# Side-chain requirements for a minibinder against an AbiEii/AbiGii family toxin

A site built from helices, strands and loops poses a mixed chemical problem. Its nonpolar side chains offer surface to bury, but they lie among charged residues and exposed backbone groups that give up water at a cost. Such a site is examined here on a nucleotidyl transferase of the AbiEii/AbiGii toxin family, approached by helices 1 and 3 of an 88-residue minibinder. All structures and outcomes are computed, and none is measured.

Target sequence: MPILPLHRKLRKKMHRIVAFAQDLMVLTLYEMFPTAIIHGGTCIWRCYGSNRFSEDLDIYLPTGAKGTKSMDRYIEELKRRDFQLGKFKVSTDTLFAKFTYRDVVVRLEAVFKETKRVVSREYEMIDGSFIAVYTPPPEELVREKVEAYRSRRKVRDLYDIYFLLNFIERKEDVIKDLTNLLEDFKYPVDSEELKTLIISGAVPRVEDMFKKVEIWVRRNI

Starting binder sequence: SIIEERLKEPARQNVKLALRKLARHYGDVVDPEEQKAIRKRILDAYKEYQKAVKAAGGDDEKITEVTGALLKFVFGEQAALQAKKDAQ

Predicted starting complex, target first:
């Protein structure tokens, strides 16, 4: 079967515009912050090839990046690329920026922290080309999503956990988190949202996703 | 330093990726002489980058600047190849 480039898989015009905006933000990110780390839902989508749309861009930056000229240059370069900056908040350990590009919004969320374990991954551009970026290892992405699911019970977080099971190499790093998720499992509050996020093919049911996690845990104990 | 090595790693990874894609993904997009020229252009840019990093003498801000400039160049080369592939 031919591998379709991302722009042909995305049927909604607004999703294609968001993905293109994300590409510009990521290219500019690495031009200004070569050590940046992409994580969260867009990482799982664009770097791990998951099948659900993600609208935000979540990153880790080194603690020394806060308040630097590189941050000002990043914002100015995005403005040159037709982004408009809206809400912008810098806290002790975080940065939030709301960007508008061609009538779509992409939120940038940065956490300033030192990250000890990263991997290099190919990031799929909307045009079908690839660049190399940095992400946390899949085990850490799973742990982040388990924490997020337990906090807010969104179906997208459960889907991301379910998808990432295929990438776990160090089962000991996640077995406790996944076991706790199963034991204290609460149904997602927004199950119907998943069908709007799945890019192509069948929409997995909550029960099926839970069962895959359950089987994975039983086989890796 | 550990910080300096972290700053340089993205350049090395993206040059490796670009050369691999040129040979394997874009191998039929440009003729062999053009492919050779593109490969040389990327490798020459990386050599100049390495010289610039050495000249920076451990200045993290300068290393960041020259690394970002190389990444911009490499990203541009890959975008041009993809545009040619899409036109086929």
């Amino acid at each position: 079967m031919p591998i379709l480039p991302l722009h042909r898989k995305l049927r909604k015009k607004m999703h294609r515009i968001v993905a293109f905006a994300q590409d510009l933000m990521v290219l500019t990110l690495y031009e200004m912050f070569p050590t940046a780390i992409i994580h969260g839902g867009t990482c799982i989508w664009r770097c791990y090839g998951s099948n659900r749309f993600s609208e935000d861009l979540d990153i880790y930056l080194p603690t020394g990046a806060k308040g630097t000229k590189s941050m000002d240059r990043y914002i100015e370069e995005l403005k040159r690329r037709d982004f408009q900056l809206g809400k912008f908040k810098v806290s002790t350990d975080t940065l939030f920026a709301k960007f508008t590009y061609r009538d779509v919004v992409v939120r940038l969320e940065a956490v300033f922290k030192e990250t000890k374990r990263v991997v290099s991954r190919e990031y799929e551009m909307i045009d079908g080309s690839f660049i190399a970026v940095y992400t946390p290892p899949p085990e850490e992405l799973v742990r982040e999503k388990v924490e997020a699911y337990r906090s807010r019970r969104k179906v997208r977080d459960l889907y991301d956990i379910y998808f990432l099971l295929n990438f776990i190499e160090r089962k000991e790093d996640v077995i406790k988190d996944l076991t706790n998720l199963l034991e204290d499992f609460k149904y997602p509050v927004d199950s119907e949202e998943l069908k709007t996020l799945i890019i192509s093919g069948a929409v997995p049911r909550v029960e099926d996703m839970f069962k895959k996690v359950e089987i994975w845990v039983r086989r890796n104990i | 330093s550990i910080i300096e090595e972290r700053l340089k790693e993205p350049a090395r990874q993206n040059v490796k990726l670009a050369l691999r894609k040129l040979a394997r993904h874009y191998g039929d997009v440009v003729d062999p002489e053009e492919q050779k020229a593109i490969r040389k252009r990327i490798l020459d840019a990386y050599k100049e980058y390495q010289k610039a990093v050495k000249a920076a003498g451990g200045d993290d801000e300068k290393i960041t600047e020259v690394t970002g400039a190389l990444l911009k160049f490499v990203f541009g080369e890959q975008a041009a190849l993809q545009a040619k592939k899409d036109a086929q």

Each variant carries one change to the binder and is compared with the reference, the best design up to that point. The starting design is the first reference.

## 1. R6V

Following R6V, the binder is predicted to bind far less tightly. In the reference, R6 on helix 1 donates a hydrogen bond to the backbone of target T115, in a loop. The variant cannot be placed on the target with confidence. Valine is short and has no side-chain donor, so losing this link is a plausible cause.

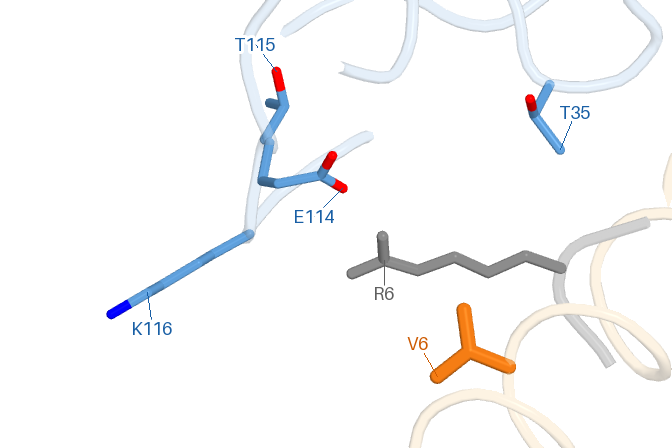
R6V laid onto the earlier pose, with the old side chain gray, the new one orange, and target T35, E114, T115 and K116 blue. Throughout, dashed lines are the polar contacts of just the one model drawn; the text follows the consensus of the predictions, so the two can differ.

## 2. N14M

N14M pushes predicted binding sharply downward. Binder N14, on helix 1, lies against target strand residue A132 and hydrogen-bonds to its backbone. With methionine, no reliable binding mode emerges. The longer, nonpolar side chain probably leaves that backbone without a partner and may also crowd it.

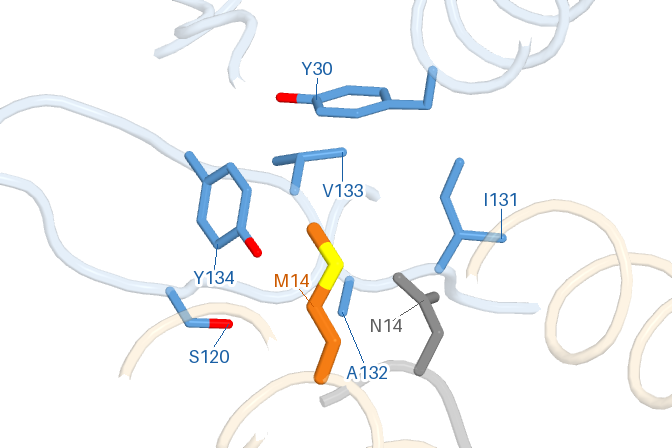
N14M with target Y30, S120, I131, A132, V133 and Y134.

## 3. P10W

The binder carrying P10W falls far short of the reference in modelled binding. P10 on helix 1 rests against target P34 and Y134, a compact meeting of rings. The tryptophan variant has no dependable pose, which suggests that its bulky indole does not fit this space.

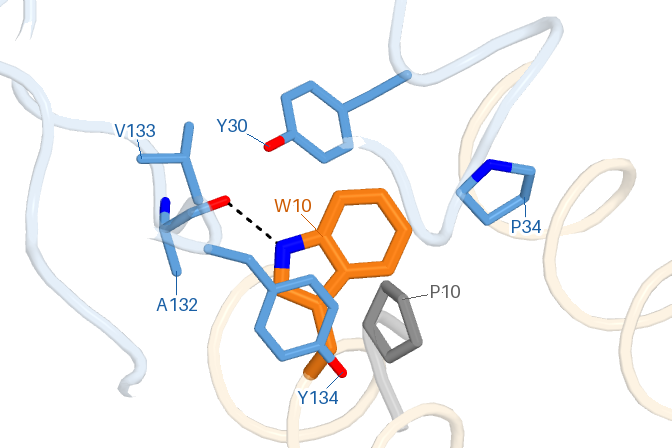
P10W with target Y30, P34, A132, V133 and Y134.

## 4. Q78M

Set against the reference, the Q78M variant is predicted to bind better. Q78 on helix 3 hydrogen-bonds to the backbone of target F130, whereas M78 makes no persistent contact. Elsewhere, binder R6 gains a hydrogen bond to the target's K116 backbone, packing against V118, and a bond from its own backbone to Y134. Binder K21 loses its salt bridge to target E122 and its contact with F130, while binder F75 leaves target Y30.

The gain may therefore come from a resettling of the interface, since methionine's own contacts do not explain it. This variant becomes the reference.

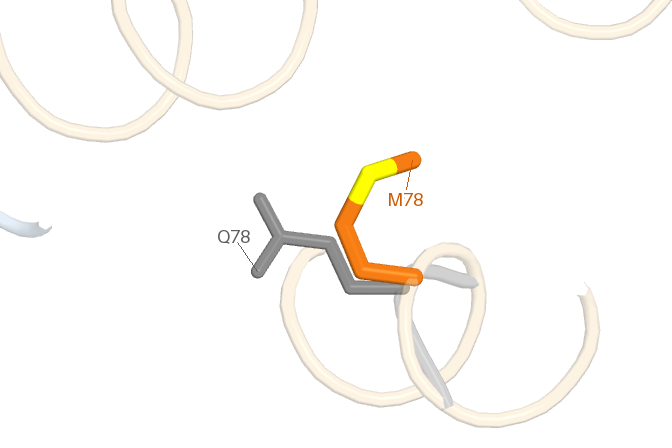
Q78M with the old binder laid onto the new pose and no target residue near enough to be drawn.

## 5. Q82K

With Q82K, computed binding holds about steady. Q82 on helix 3 only grazes target D127, and K82 finds no lasting partner. Lysine could in principle pair with the aspartate, but a nearby opposite charge does not ensure a salt bridge. Q82 is retained.

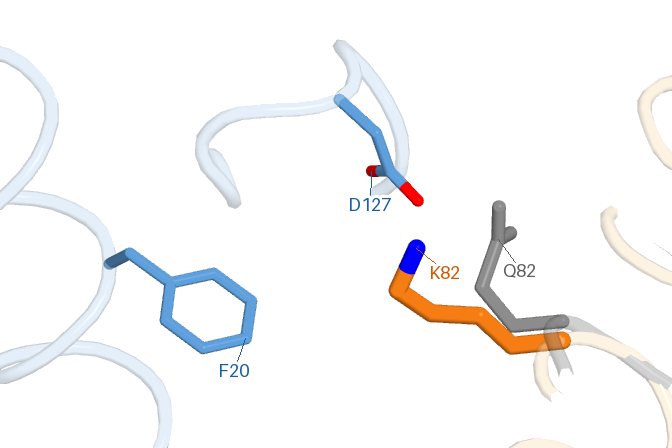
Q82K with target F20 and D127.

## 6. R24K

The predicted effect of R24K on binding is a reduction. Neither arginine nor lysine at this helix 1 position contacts the target consistently, and both are positively charged. The contacts leave the loss unexplained, and R24 stays.

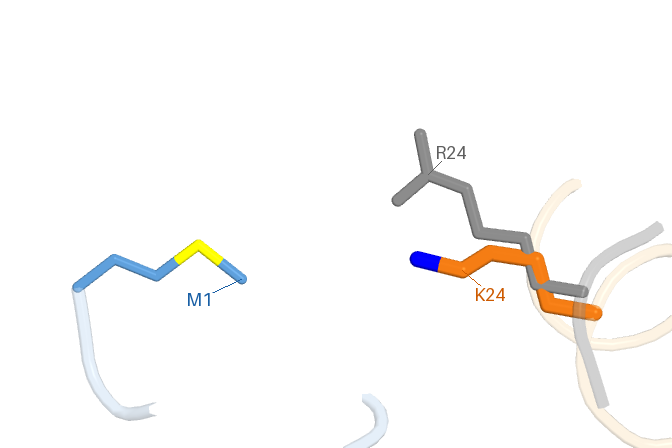
R24K with target M1.

## 7. L17S

After L17S, the binder is expected to hold the target much more weakly. L17 on helix 1 sits against target E122, F130, I131 and A132, on the strands. Serine trades this packing for a hydrogen bond to the F130 backbone, and binder Q13 loses contact with target A132. The polar bond apparently cannot repay the loss of buried nonpolar surface.

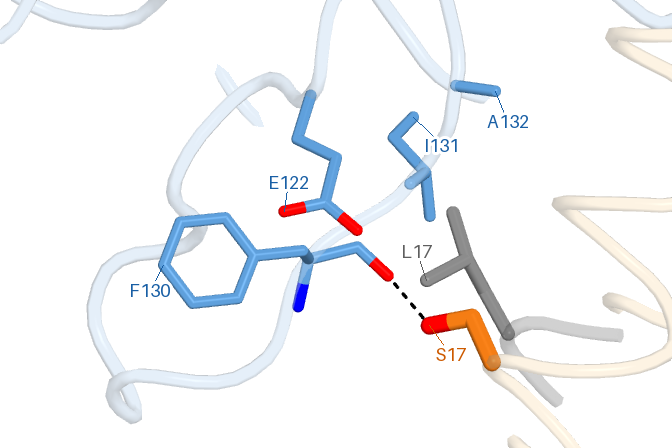
L17S with target E122, F130, I131 and A132.

## 8. G68K

G68K drives modelled binding steeply down. G68 on helix 3 lies just within reach of target Y30, E31 and P34, and the lysine variant yields no trustworthy complex. Glycine's light contact may reflect an approach so close that a long, charged side chain has no room.

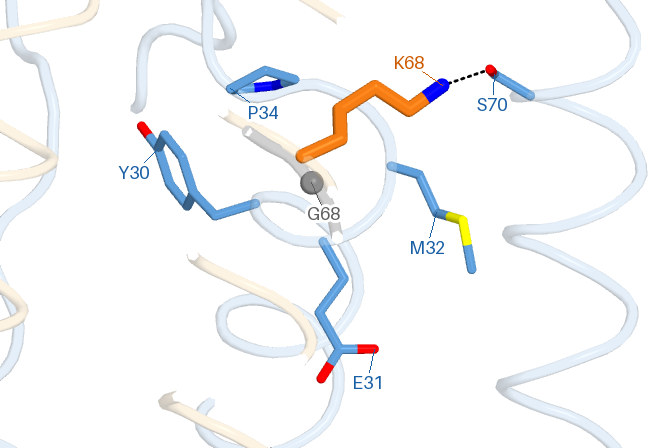
G68K with target Y30, E31, M32, P34 and S70.

## 9. K21N

Carrying K21N, the binder outperforms the reference in predicted binding. In the current reference, K21 on helix 1 forms a salt bridge with target D127 and both touches and hydrogen-bonds to S129. Asparagine keeps the S129 packing and exchanges those polar interactions for a hydrogen bond to the target's F130 backbone. Binder H25 now bonds to the backbone of target D127 and lies against G128, and binder Q82 settles onto target D127.

The shorter side chain plausibly lets the binder sit closer to this loop, which would outweigh the lost salt bridge. Q78M+K21N becomes the reference.

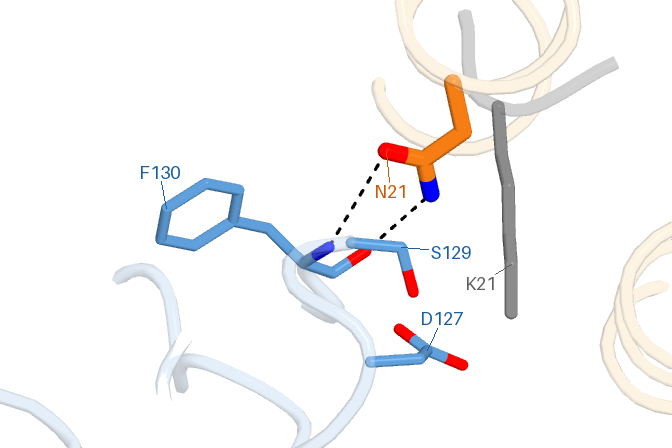
K21N with target D127, S129 and F130.

## 10. Q13A

The Q13A variant is judged roughly equivalent to the reference in computed binding. Q13 on helix 1 only brushes target S120 and A132, and alanine does the same. The glutamine amide thus seems to contribute little, and the reference is unchanged.

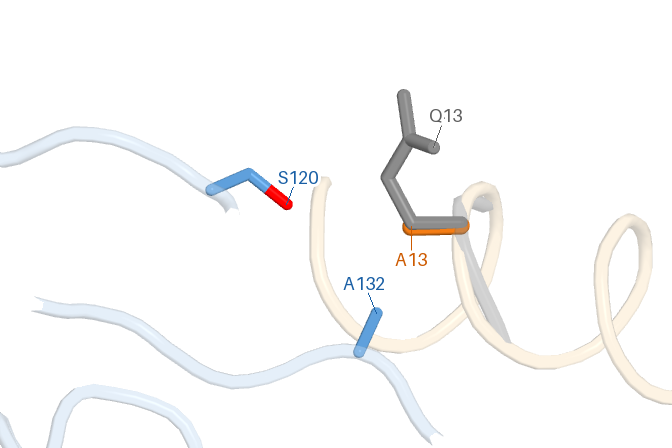
Q13A with target S120 and A132.

## 11. L71G

With L71G, predicted binding deteriorates severely. L71 on helix 3 leans on Y30, an aromatic residue in a target helix, and the glycine variant has no well-defined placement. Glycine removes the nonpolar contact and also tends to destabilize helices, and either effect could account for the loss.

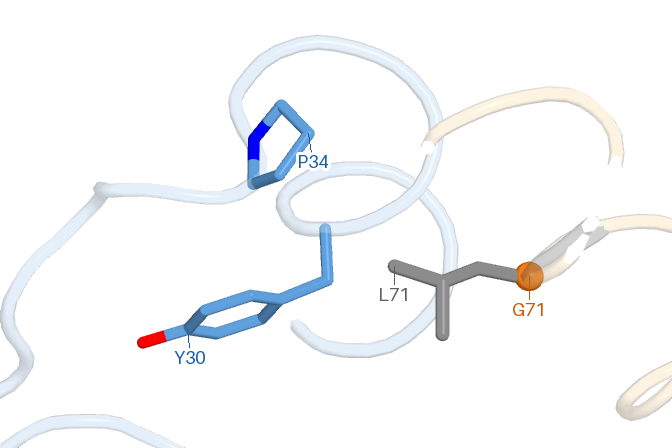
L71G laid onto the earlier pose, with target Y30 and P34.

## 12. R6W

The modelled effect of R6W is a large reduction in binding. Tryptophan keeps the contact with target V118 and the bond from its own backbone to target Y134, and adds packing against target T35 and I37. It loses arginine's hydrogen bonds to the target backbone at T115 and K116. Together with R6V, this suggests that the position needs a long donor able to reach the loop, for which extra nonpolar contact is no substitute.

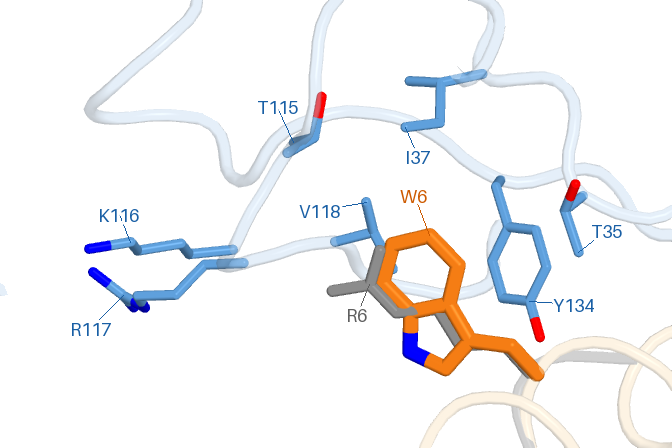
R6W with target T35, I37, T115, K116, R117, V118 and Y134.

## 13. E9I

Following E9I, the binder is predicted to bind about as tightly as the reference. Glutamate and isoleucine at this helix 1 position both rest against target Y134. The contact probably relies on side-chain carbons more than on charge. E9 is kept.

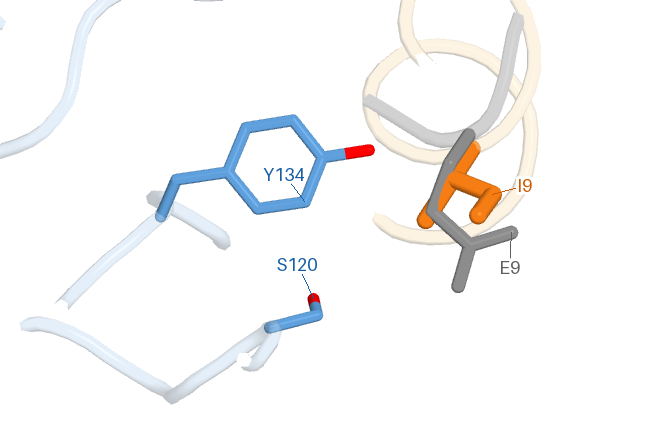
E9I with target S120 and Y134.

## 14. R20K

R20K leaves computed binding essentially where it is. R20 on helix 1 forms a salt bridge with target E122, which lysine scarcely reaches. Binder L17 also loses contact with target F130, and binder N21 with target S129. These interactions appear dispensable here, the salt bridge perhaps because water competes for both charges. The change is not carried forward.

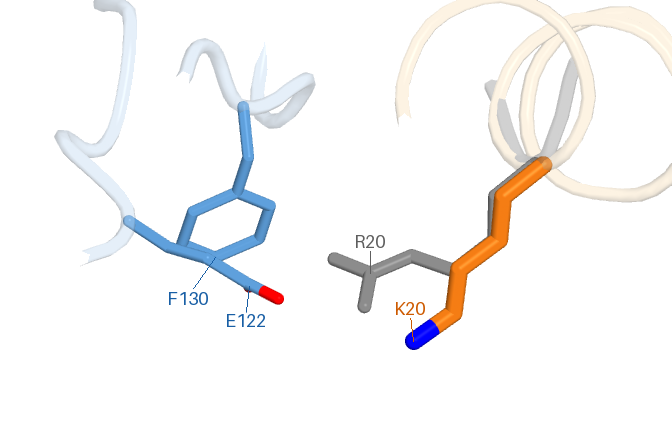
R20K with target E122 and F130.

## 15. Q13H

The binder bearing Q13H approximately matches the reference in predicted binding. Where glutamine makes only marginal contact, histidine hydrogen-bonds to target S120 and lies against S120, R121 and A132. Binder R6 also gains contact with target T35. The fuller interface brings no clear benefit, for reasons the contacts do not reveal, and Q13 remains.

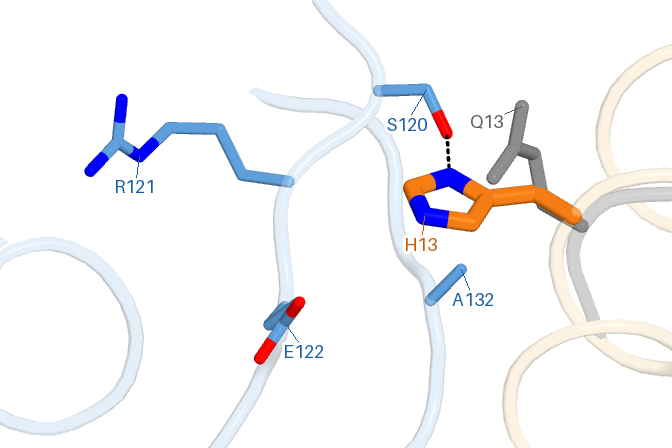
Q13H with target S120, R121, E122 and A132.

## 16. Q13L

Compared with the reference, the Q13L variant is rated about equal in modelled binding. Leucine packs against target A132, while binder L17 loses its contact with target F130. Since glutamine, alanine, histidine and leucine all perform alike, position 13 appears to bear little of the interaction. The reference stands.

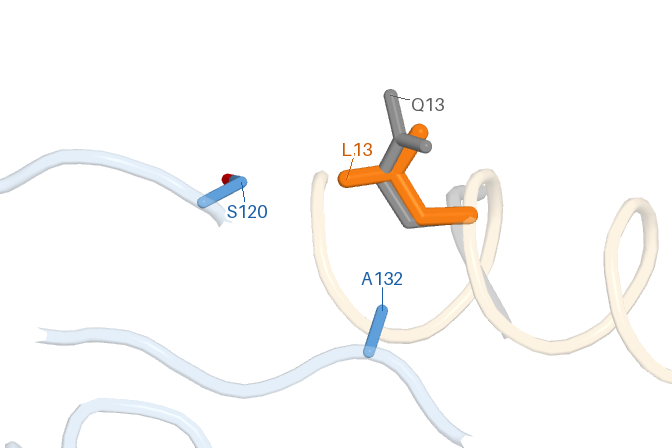
Q13L with target S120 and A132.

## 17. L17A

With L17A, expected binding falls far below the reference. Alanine gives up leucine's packing across target E122, F130, I131 and A132, retaining only a faint touch on F130. Binder R6 also loses its bond to the backbone of target K116. Alanine favors helices and is nonpolar, yet like serine it incurs a large loss, which points to missing side-chain bulk as the shared cause.

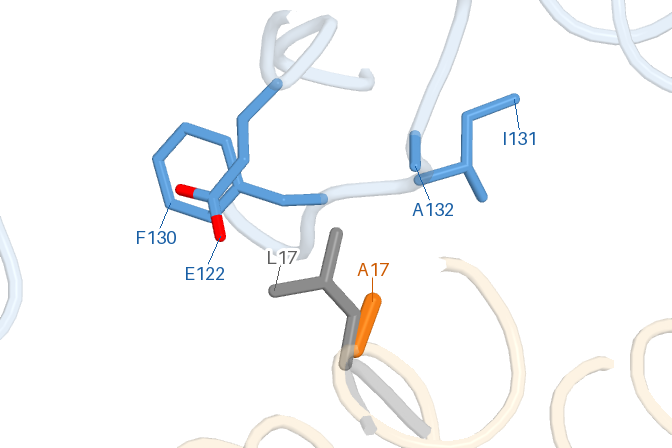
L17A with target E122, F130, I131 and A132.

## The resulting design and the preferences of the site

The best design is Q78M+K21N, which is predicted to bind far better than the starting design.

Final binder sequence: SIIEERLKEPARQNVKLALRNLARHYGDVVDPEEQKAIRKRILDAYKEYQKAVKAAGGDDEKITEVTGALLKFVFGEMAALQAKKDAQ

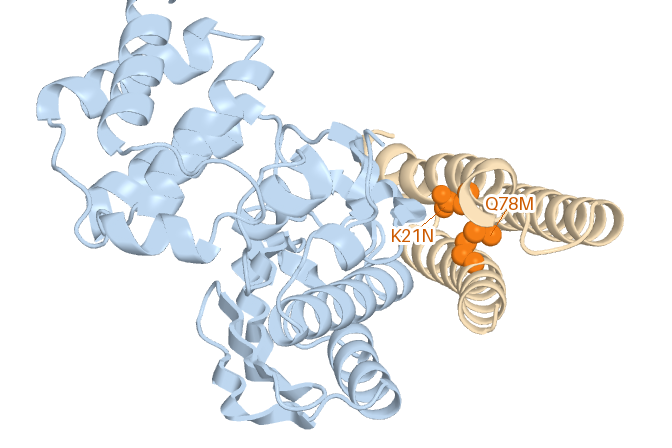
The whole final complex, with the target pale blue, the binder pale orange, and the changed side chains N21 and M78 as orange spheres.

The predictions favor a binder that combines hydrogen bonds to the target's backbone with closely fitted nonpolar packing. On helix 1, the preferred polar residues are a long arginine at position 6 for target T115 and K116, and short asparagines at 14 and 21 for target A132 and F130. The packing appears to rest on binder L17 against the target strands, L71 against target Y30, and the compact P10 against target P34 and Y134. Methionine is preferred to glutamine at binder position 78, and arginine to lysine at 24, although neither preferred residue steadily contacts the target.

Binder positions 9, 13, 20 and 82 tolerate the substitutions examined, with no clear predicted gain. The changes to avoid, according to the predictions, are replacing the polar side chains at 6 or 14 with hydrophobic ones, shrinking the leucines at 17 or 71, and introducing a large side chain in place of P10 or G68.